# A helical minibinder against GspG

## The starting interface

The starting design was an 84-residue helical minibinder that rested its first and fourth helices against GspG, a type II secretion system protein from Pseudomonadota. All structures and binding outcomes described here were computed, and none was measured in an assay.

Starting design: SIEEKKKQKAGKLITIMKLMLDLHLPDSDDAEEFKSDIESIANNGGDLDDAEKTLRKMIRELKKQGFEKAAESFEKDMEEILAQ

Target: MARPPPPAAPPHRPAPALIVPNVIGRADDARATAARTDVNNLMQALKLYRLDNQRYPTADQGLQALLTRPTAGPAAPNWKPYVEKLPSDPWGKPYQYLNPGIKGEIDVFSLGADGQPGGEGNNADIGSWQ

Co-folded model of the target and the binder:
């Protein structure tokens, strides 16, 4: 009875290369694009929340107010569900919500791959001010 | 008015300080001191000079702990707010 074949052998290359494959760069570009889309969708939901309820959610109420009616803080008298779920960013981290915002009236953003403010390339923040 | 603009700026600096605590300093020995300083500024009318002083102290601590990239980003945000 033949065994299943082993997985393909890895390519025989000397020590880890300085070359960063384009495949990794393209995967991170797709993640940045997905984060941009999520930020835009969250901002649209927040603007509808404000239109219905006369204010954005407070910092303590957070993005959760888009999913469930807040029970603490200022009331949301005309509340309805604004999202079906709260997405995580493409790196598995929660999106940040600031009220008042640093850049705008409110801010929504992803911290990027390294989970820290600022940075370049794949580590750059992806925010509502952009 | 000048006073309204100072209050808006102080609010933004307080937001930065709270973000710094949440992301980088939640378990530091200084975290309770910074939290108390932030509350004091907010309870005393959001004095912009006090907010700037505390934020500069927090940025210095962030650099000491090795978060230099984050510290530079927060410092740039602070300077842009103060220059408005």

Helix 1 of the binder laid Thr15, Ile16 and Leu19 on the target's Leu98, Pro100 and Ile102, while Leu23 and His24 reached the target's Leu111, Gln116 and Pro117. Helix 4 covered Pro117 with Ala70 and Phe74, and formed salt bridges from Lys69 to the target's Asp114 and from Asp77 to its Lys103. Each variant was built on, and compared with, the best design so far, called the incumbent. Substitutions always refer to the binder.

## Helix 1 and its neighbors

Thr15Asn/His24Met/Glu72Arg replaced a threonine that touched the target's Leu98 and Ile102 and hydrogen-bonded to the Pro100 backbone, a histidine lying against Gln116, and a helix 4 glutamate with no stable contact. The prediction was a probable impairment. The variant could not be placed reliably on the target, and no single substitution could be blamed.

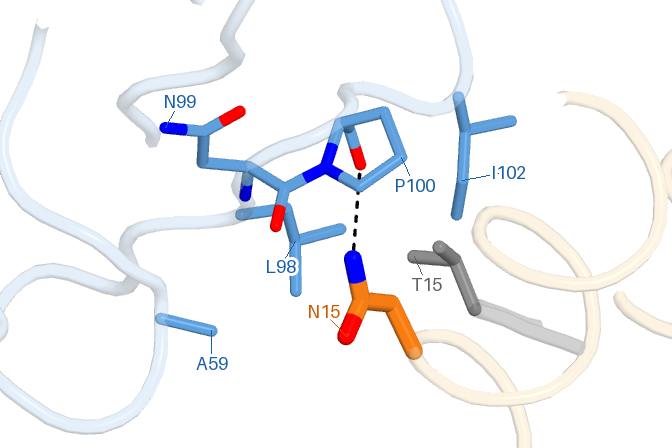
Thr15Asn near the target's Leu98, Pro100 and Ile102, with the old side chain in gray, the new one in orange and target residues in blue. In every panel, a dashed line is a polar contact in that particular model; some don't hold up in repeat predictions, and the text doesn't count them.

Thr15Arg/Lys69Arg/Ser73Thr altered the same threonine, the lysine that paired with the target's Asp114 and touched Gly119, and a serine that grazed Pro117 and Gly118. When these were introduced, predicted binding declined sharply. The binding geometry was again uncertain. Arginine may have been too large for position 15, although it was not tested alone.

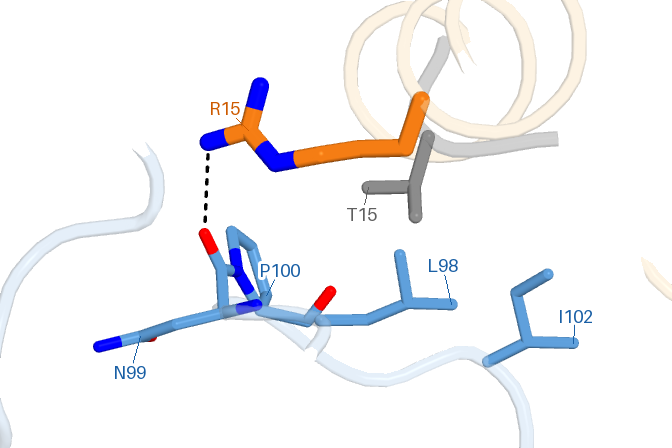
Thr15Arg beside the target's Leu98, Asn99, Pro100 and Ile102.

Asp22Met changed a helix 1 residue with no persistent target contact. Its effect on computed binding was strongly detrimental. No dependable complex emerged, and the contacts offered no explanation.

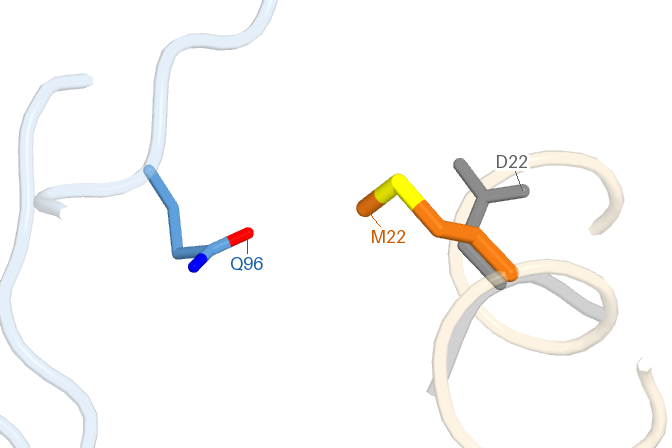
Asp22Met with the target's Gln96.

## Helix 4 opposite the target's Lys103

Asp77Tyr replaced the aspartate that lay against the target's Ile102 and paired with Lys103. The model indicated a greatly weakened interface. It gave no trustworthy arrangement, but tyrosine cannot form the salt bridge, which suggested that the charge mattered.

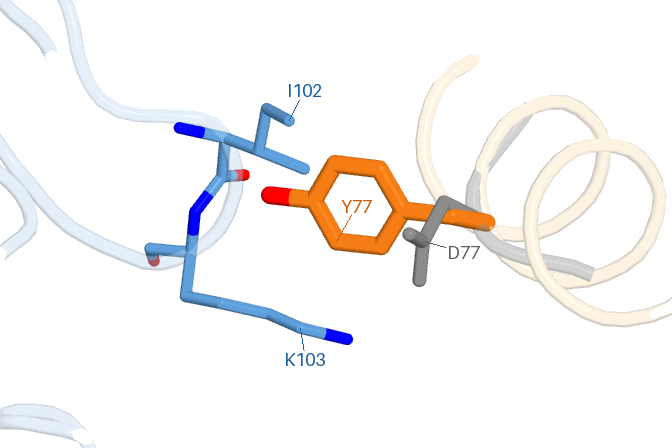
Asp77Tyr, overlaid on the earlier design's pose, near the target's Ile102 and Lys103.

Leu19Met/Asp77Tyr/Glu80Tyr combined that substitution with changes to a leucine resting on the target's Leu98 and a glutamate just within reach of Lys103. The variant was dropped, with far worse predicted binding. Its position on the target was unresolved, and the added substitutions had evidently not rescued Asp77Tyr.

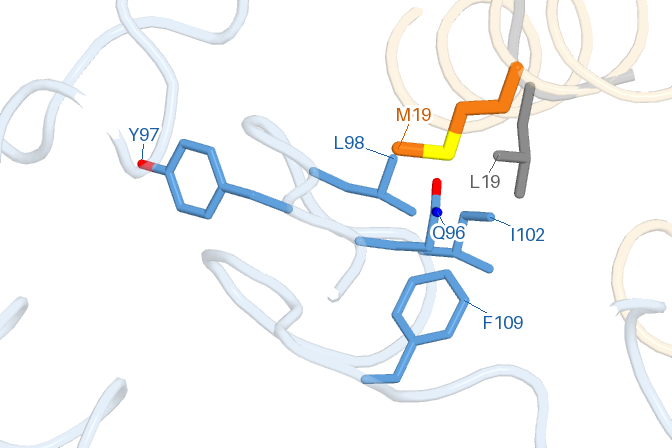
Leu19Met, overlaid on the earlier design's pose, near the target's Gln96, Leu98 and Phe109.

Asp77Asn exchanged the partner of the target's Lys103 for a neutral residue of similar shape. The computed verdict was worse. Although no reliable complex was obtained, a decline after so conservative a change pointed to the missing charge.

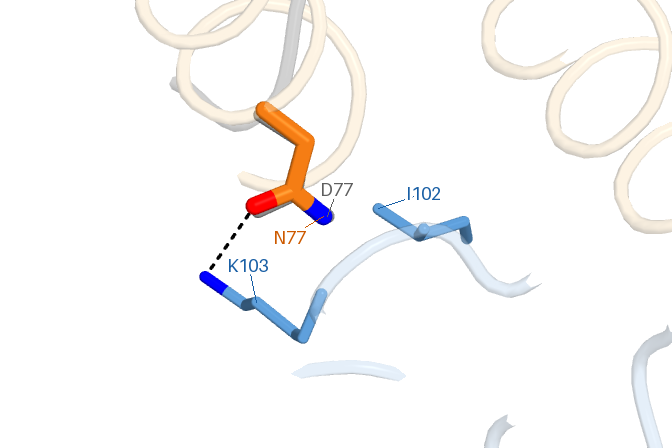
Asp77Asn facing the target's Ile102 and Lys103.

## Around the target's Pro117 loop

Pro26Lys/Ser73Thr changed a loop proline without steady contact and the helix 4 serine that skimmed the target's Pro117 and Gly118. The model pointed to a probable improvement, and the variant became the incumbent. Thr73 sat against both residues and hydrogen-bonded to the Pro117 backbone, while Lys26 made no lasting contact. Threonine's added methyl group plausibly improved the fit, but an indirect contribution from Lys26 could not be excluded.

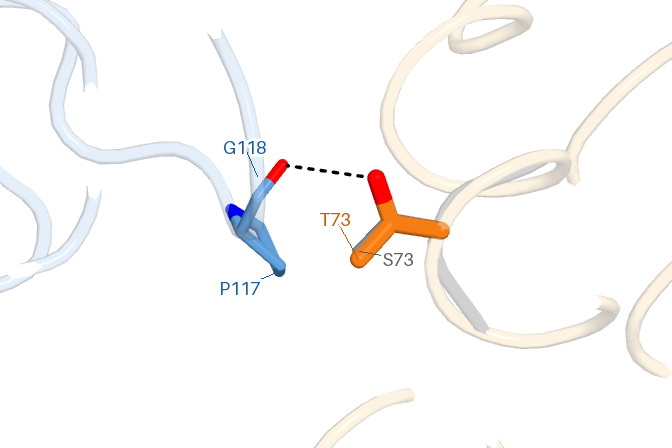
Ser73Thr at the target's Pro117 and Gly118, with the old binder overlaid on the new pose.

Phe67Tyr/Phe74Tyr added hydroxyl groups to a loop residue that brushed the target's Gln116 and a helix 4 residue that covered Pro117. Predicted binding held steady, and the incumbent was retained. Tyr67 settled against Gln116 and Tyr74 stayed on Pro117, but the binder's Leu23 lost Pro117 and its His24 lost Gln116. The gains and losses may have cancelled.

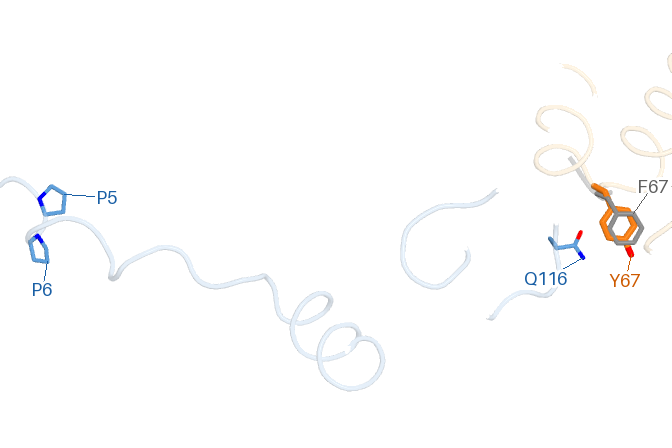
Phe67Tyr with the target's Gln116, Pro5 and Pro6.

## Helix 1 along the target's strands and Pro100 loop

Thr15Ser removed a methyl group from the residue that touched the target's Leu98 and Ile102 and bonded to the Pro100 backbone. The effect on predicted binding was strongly favorable, and Ser15 was carried forward. Serine kept the hydrogen bond but gave up both nonpolar contacts, and the binder's Leu23 left Pro117. A smaller, unbranched side chain may have let the helix seat more comfortably, consistent with the poor showing of the variants carrying asparagine or arginine here.

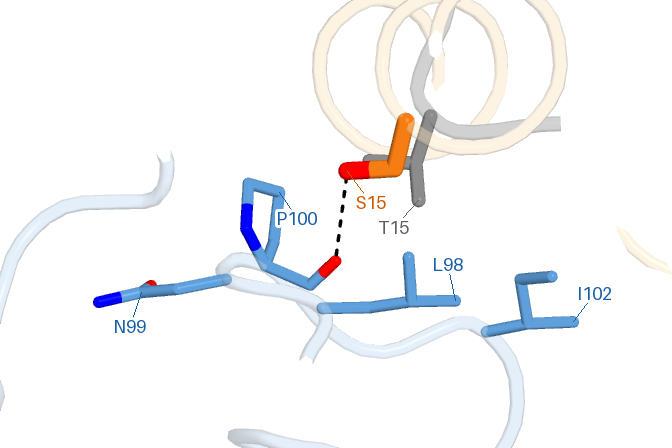
Thr15Ser alongside the target's Leu98, Asn99, Pro100 and Ile102.

Leu19Phe/Leu23Thr replaced leucines that now lay on the target's Gln96 and Leu98, and on Leu111, respectively. According to the model, the interface weakened greatly. Phe19 kept its predecessor's partners and reached Phe109, Leu111 and Pro117, and the binder's His24 gained a hydrogen bond to Gln116 and contact with Pro117. Thr23, however, lost hold of the target. Either the ring crowded the site or the long leucine at 23 was missed, it seemed, despite the wider contact.

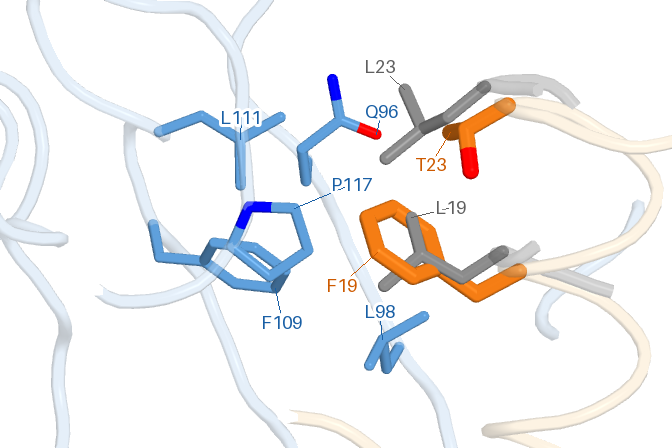
Leu19Phe/Leu23Thr over the target's Gln96, Leu98, Phe109, Leu111 and Pro117.

Gly11Val/Lys18Arg/Phe74Met changed residues in marginal contact with the target's Pro100 and Asp60, along with the ring on Pro117. The variant was predicted to bind far worse and was discarded. Val11 met Pro100, Arg18 had no steady partner and Met74 remained on Pro117. The binder's Leu19 gained Phe109, and its Met20 and Leu23 gained Pro117. These contacts did not explain the decline, although valine may have crowded Pro100.

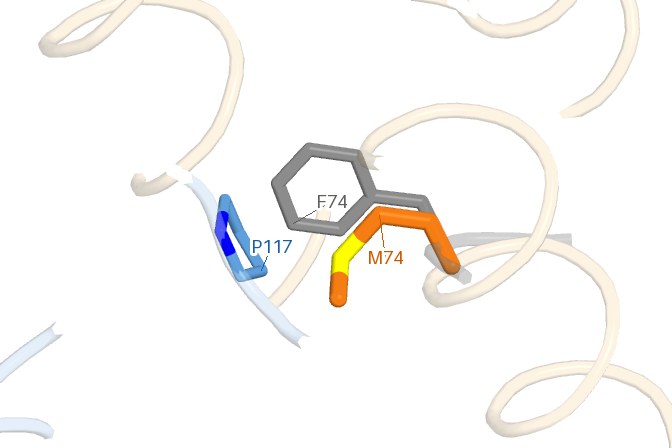
Phe74Met against the target's Pro117.

Gly11Ala/Lys12His/Ala70Gly altered the glycine near the target's Pro100, a lysine lying on that proline, and the alanine on Pro117. The computed call was much worse. No credible placement was found. Possible causes included added bulk at 11, the shorter side chain at 12, and the tendency of glycine to loosen a helix.

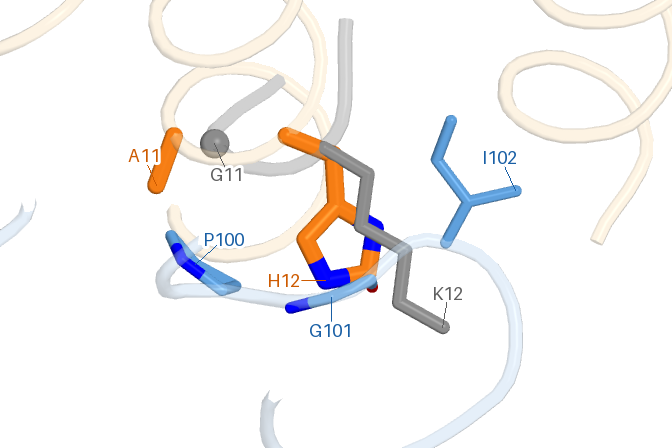
Lys12His and Gly11Ala near the target's Pro100, Gly101 and Ile102.

## The outer surface and the rim of the interface

Glu39Lys reversed a charge on helix 2, at a position with no stable target contact. The prediction was a probable wash, and the substitution was not kept. Lys39 also made no contact, as might be expected so far from the interface.

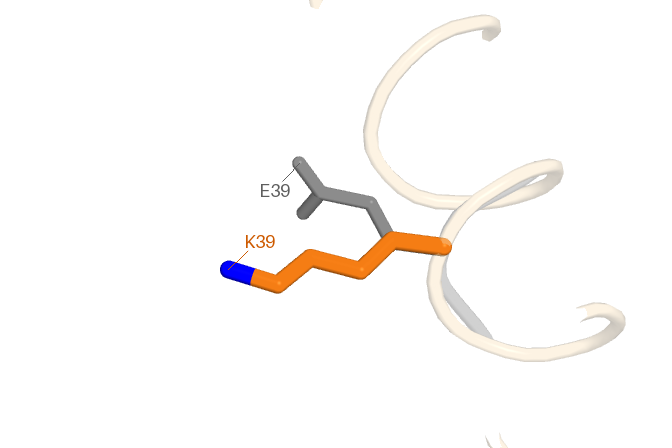
Glu39Lys, with no target residue close enough to be drawn.

Lys69Arg changed the helix 4 partner of the target's Asp114. With it introduced, predicted binding improved, giving a new incumbent. Arg69 preserved the salt bridge and restored contact with Gly119, which the lysine had by then lost. Its broad guanidinium group probably served both purposes better than an amine. Since Arg69 and Thr73 had now both been accepted, suspicion for their earlier joint failure fell on Thr15Arg, though the background differed.

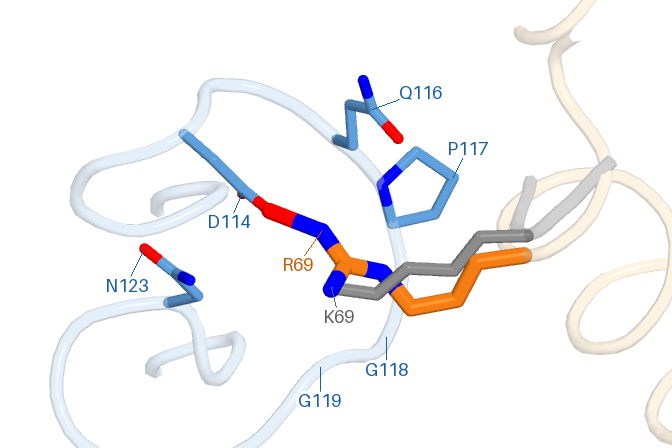
Lys69Arg beside the target's Asp114, Gly118, Gly119 and Asn123.

Lys12Arg/His24Met/Phe74Leu replaced the lysine on the target's Pro100, a histidine now only grazing Gln116 and Pro117, and the phenylalanine on Pro117. The effect on computed binding was favorable, and all three were carried forward. Arg12 stayed on Pro100 and added a hydrogen bond to the Ile102 backbone, while Met24 and Leu74 both lay against Pro117. The binder's Leu19 gained Phe109 and its Phe67 gained Gln116, whereas Ala70 left Pro117. The new bond and the nonpolar fit around the proline were both plausible causes, and they could not be separated.

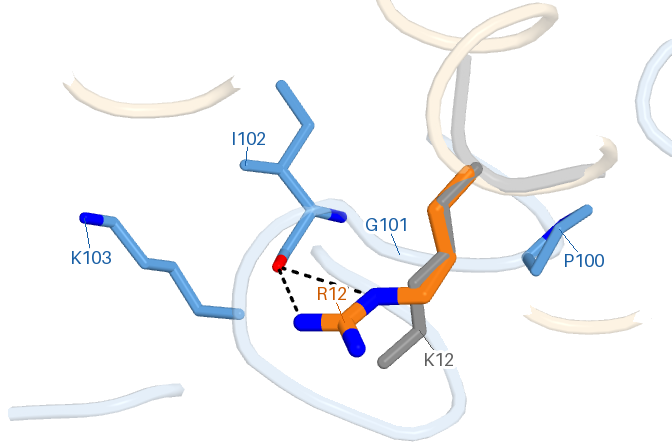
Lys12Arg along the target's Pro100, Gly101, Ile102 and Lys103.

## The target's two loops

Gly11Ala/Ile38Val/Asp77Tyr changed the glycine bordering the target's Pro100, a helix 2 residue without contact, and the aspartate on Ile102 and Lys103. The modelled interface weakened. Ala11 touched Pro100, Val38 remained uninvolved, and Tyr77 lay against Ile102 and Lys103 without a salt bridge. The binder's Arg69 gained hydrogen bonds to Gln116 and the Pro117 and Gly118 backbone, but these apparently did not make up for the lost charge pair.

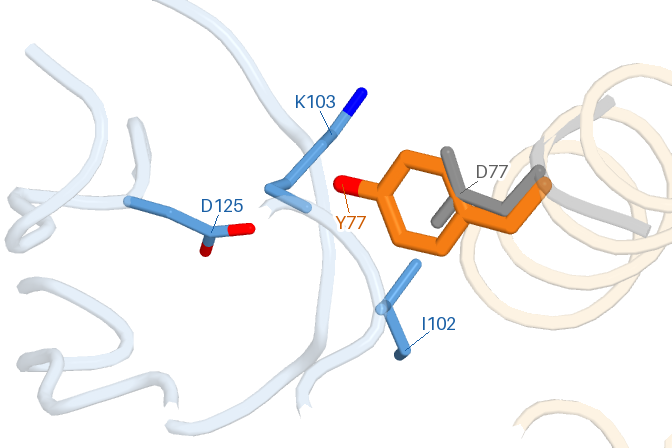
Asp77Tyr near the target's Ile102, Lys103 and Asp125.

Met24Gln/Ile81Val replaced the methionine on the target's Pro117 and a helix 4 isoleucine at the edge of Ile102. The variant was rejected, its predicted binding far worse. Gln24 only skimmed Gln116 and Pro117, while Val81 met Ile102. The binder's Arg69 bonded to the Pro117 backbone and its Glu80 paired with Lys103, but Arg12 lost its backbone bond, Phe67 lost Gln116 and Thr73 lost Gly118. A polar amide was probably poor cover for the proline, though Val81 may have contributed.

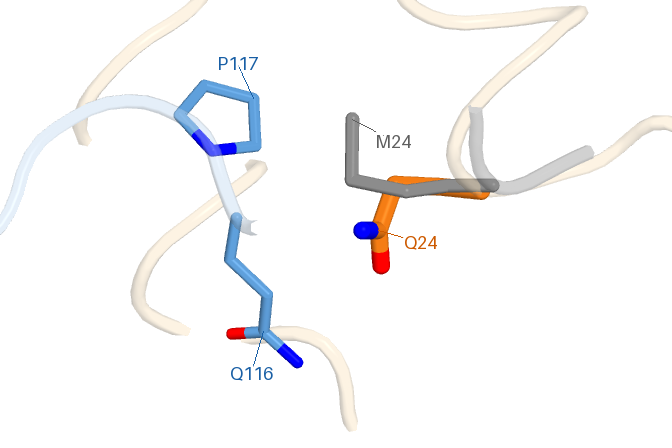
Met24Gln beside the target's Gln116 and Pro117.

Gly11Leu/Leu19Thr/Leu74Glu altered the glycine near the target's Pro100, the leucine on Gln96 and Phe109, and the leucine on Pro117. The computed verdict was far worse. The complex could not be modelled with confidence. Bulk at 11, a short polar residue at 19 and a charge against the proline were each plausible liabilities.

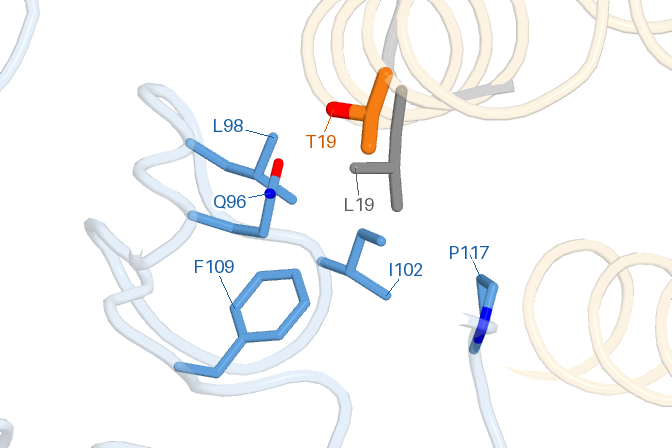
Leu19Thr, overlaid on the earlier design's pose, near the target's Gln96, Leu98 and Phe109.

Asp77Tyr was then introduced alone into the incumbent, again replacing the residue on the target's Ile102 and Lys103. The prediction was a probable impairment. Tyr77 touched both residues, and the binder's Glu80 took up a salt bridge with Lys103. Neither appeared to replace a carboxylate at 77 itself.

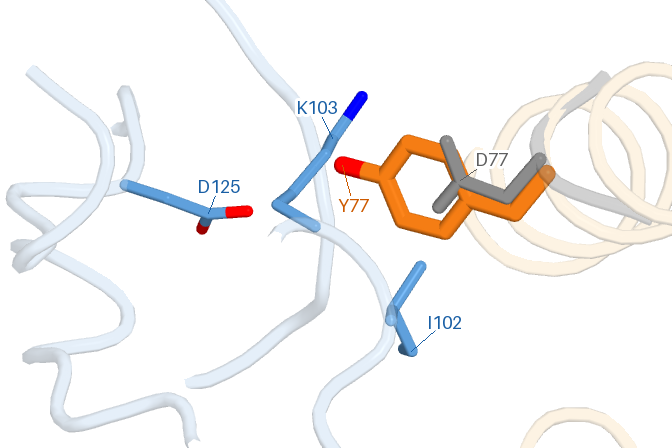
Asp77Tyr with the target's Ile102, Lys103 and Asp125.

## The resulting design and the target's preferences

The best design carried Lys12Arg/Thr15Ser/His24Met/Pro26Lys/Lys69Arg/Ser73Thr/Phe74Leu. It was predicted to bind far better than the starting design, and its interface was modelled with confidence.

Final design: SIEEKKKQKAGRLISIMKLMLDLMLKDSDDAEEFKSDIESIANNGGDLDDAEKTLRKMIRELKKQGFERAAETLEKDMEEILAQ

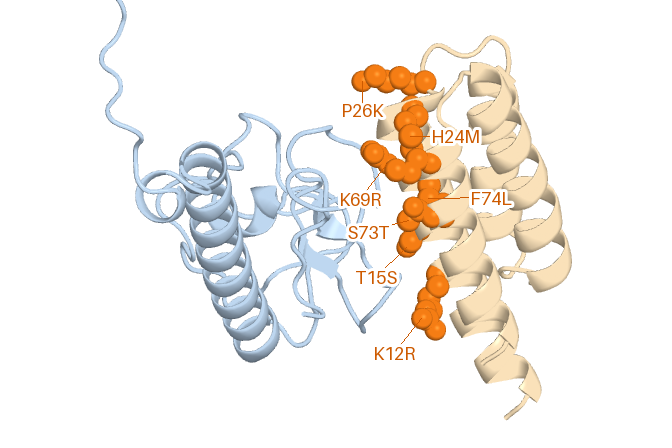
The final complex, with the target in pale blue, the binder in pale orange and side chains that differ from the start as orange spheres.

At the target's Pro100 loop, the predictions favored a small hydroxyl side chain, Ser15, bonding to the backbone. Along the adjoining surface, the binder kept aliphatic Ile16 on Ile102, Leu19 on Gln96 and Phe109, and Leu23 on Leu111. Charge pairs flanked this surface, with aspartate preferred at 77 for the target's Lys103 and arginine at 69 for its Asp114. The predictions also favored surrounding the target's Pro117 with Met24, Thr73 and Leu74, with Phe67 on Gln116 and Arg12 reaching the Ile102 backbone, although the substitutions among these were accepted only in combination.

The clearest things to avoid were loss of the charge at 77 and methionine in place of Asp22. Combined substitutions also argued, less directly, against larger residues at 11 and 15, against a ring at 19, against threonine at 19 or 23, and against glutamine at 24 or glutamate at 74. Overall, the predictions favored well-sized side chains and matched charges over simply touching more of the target.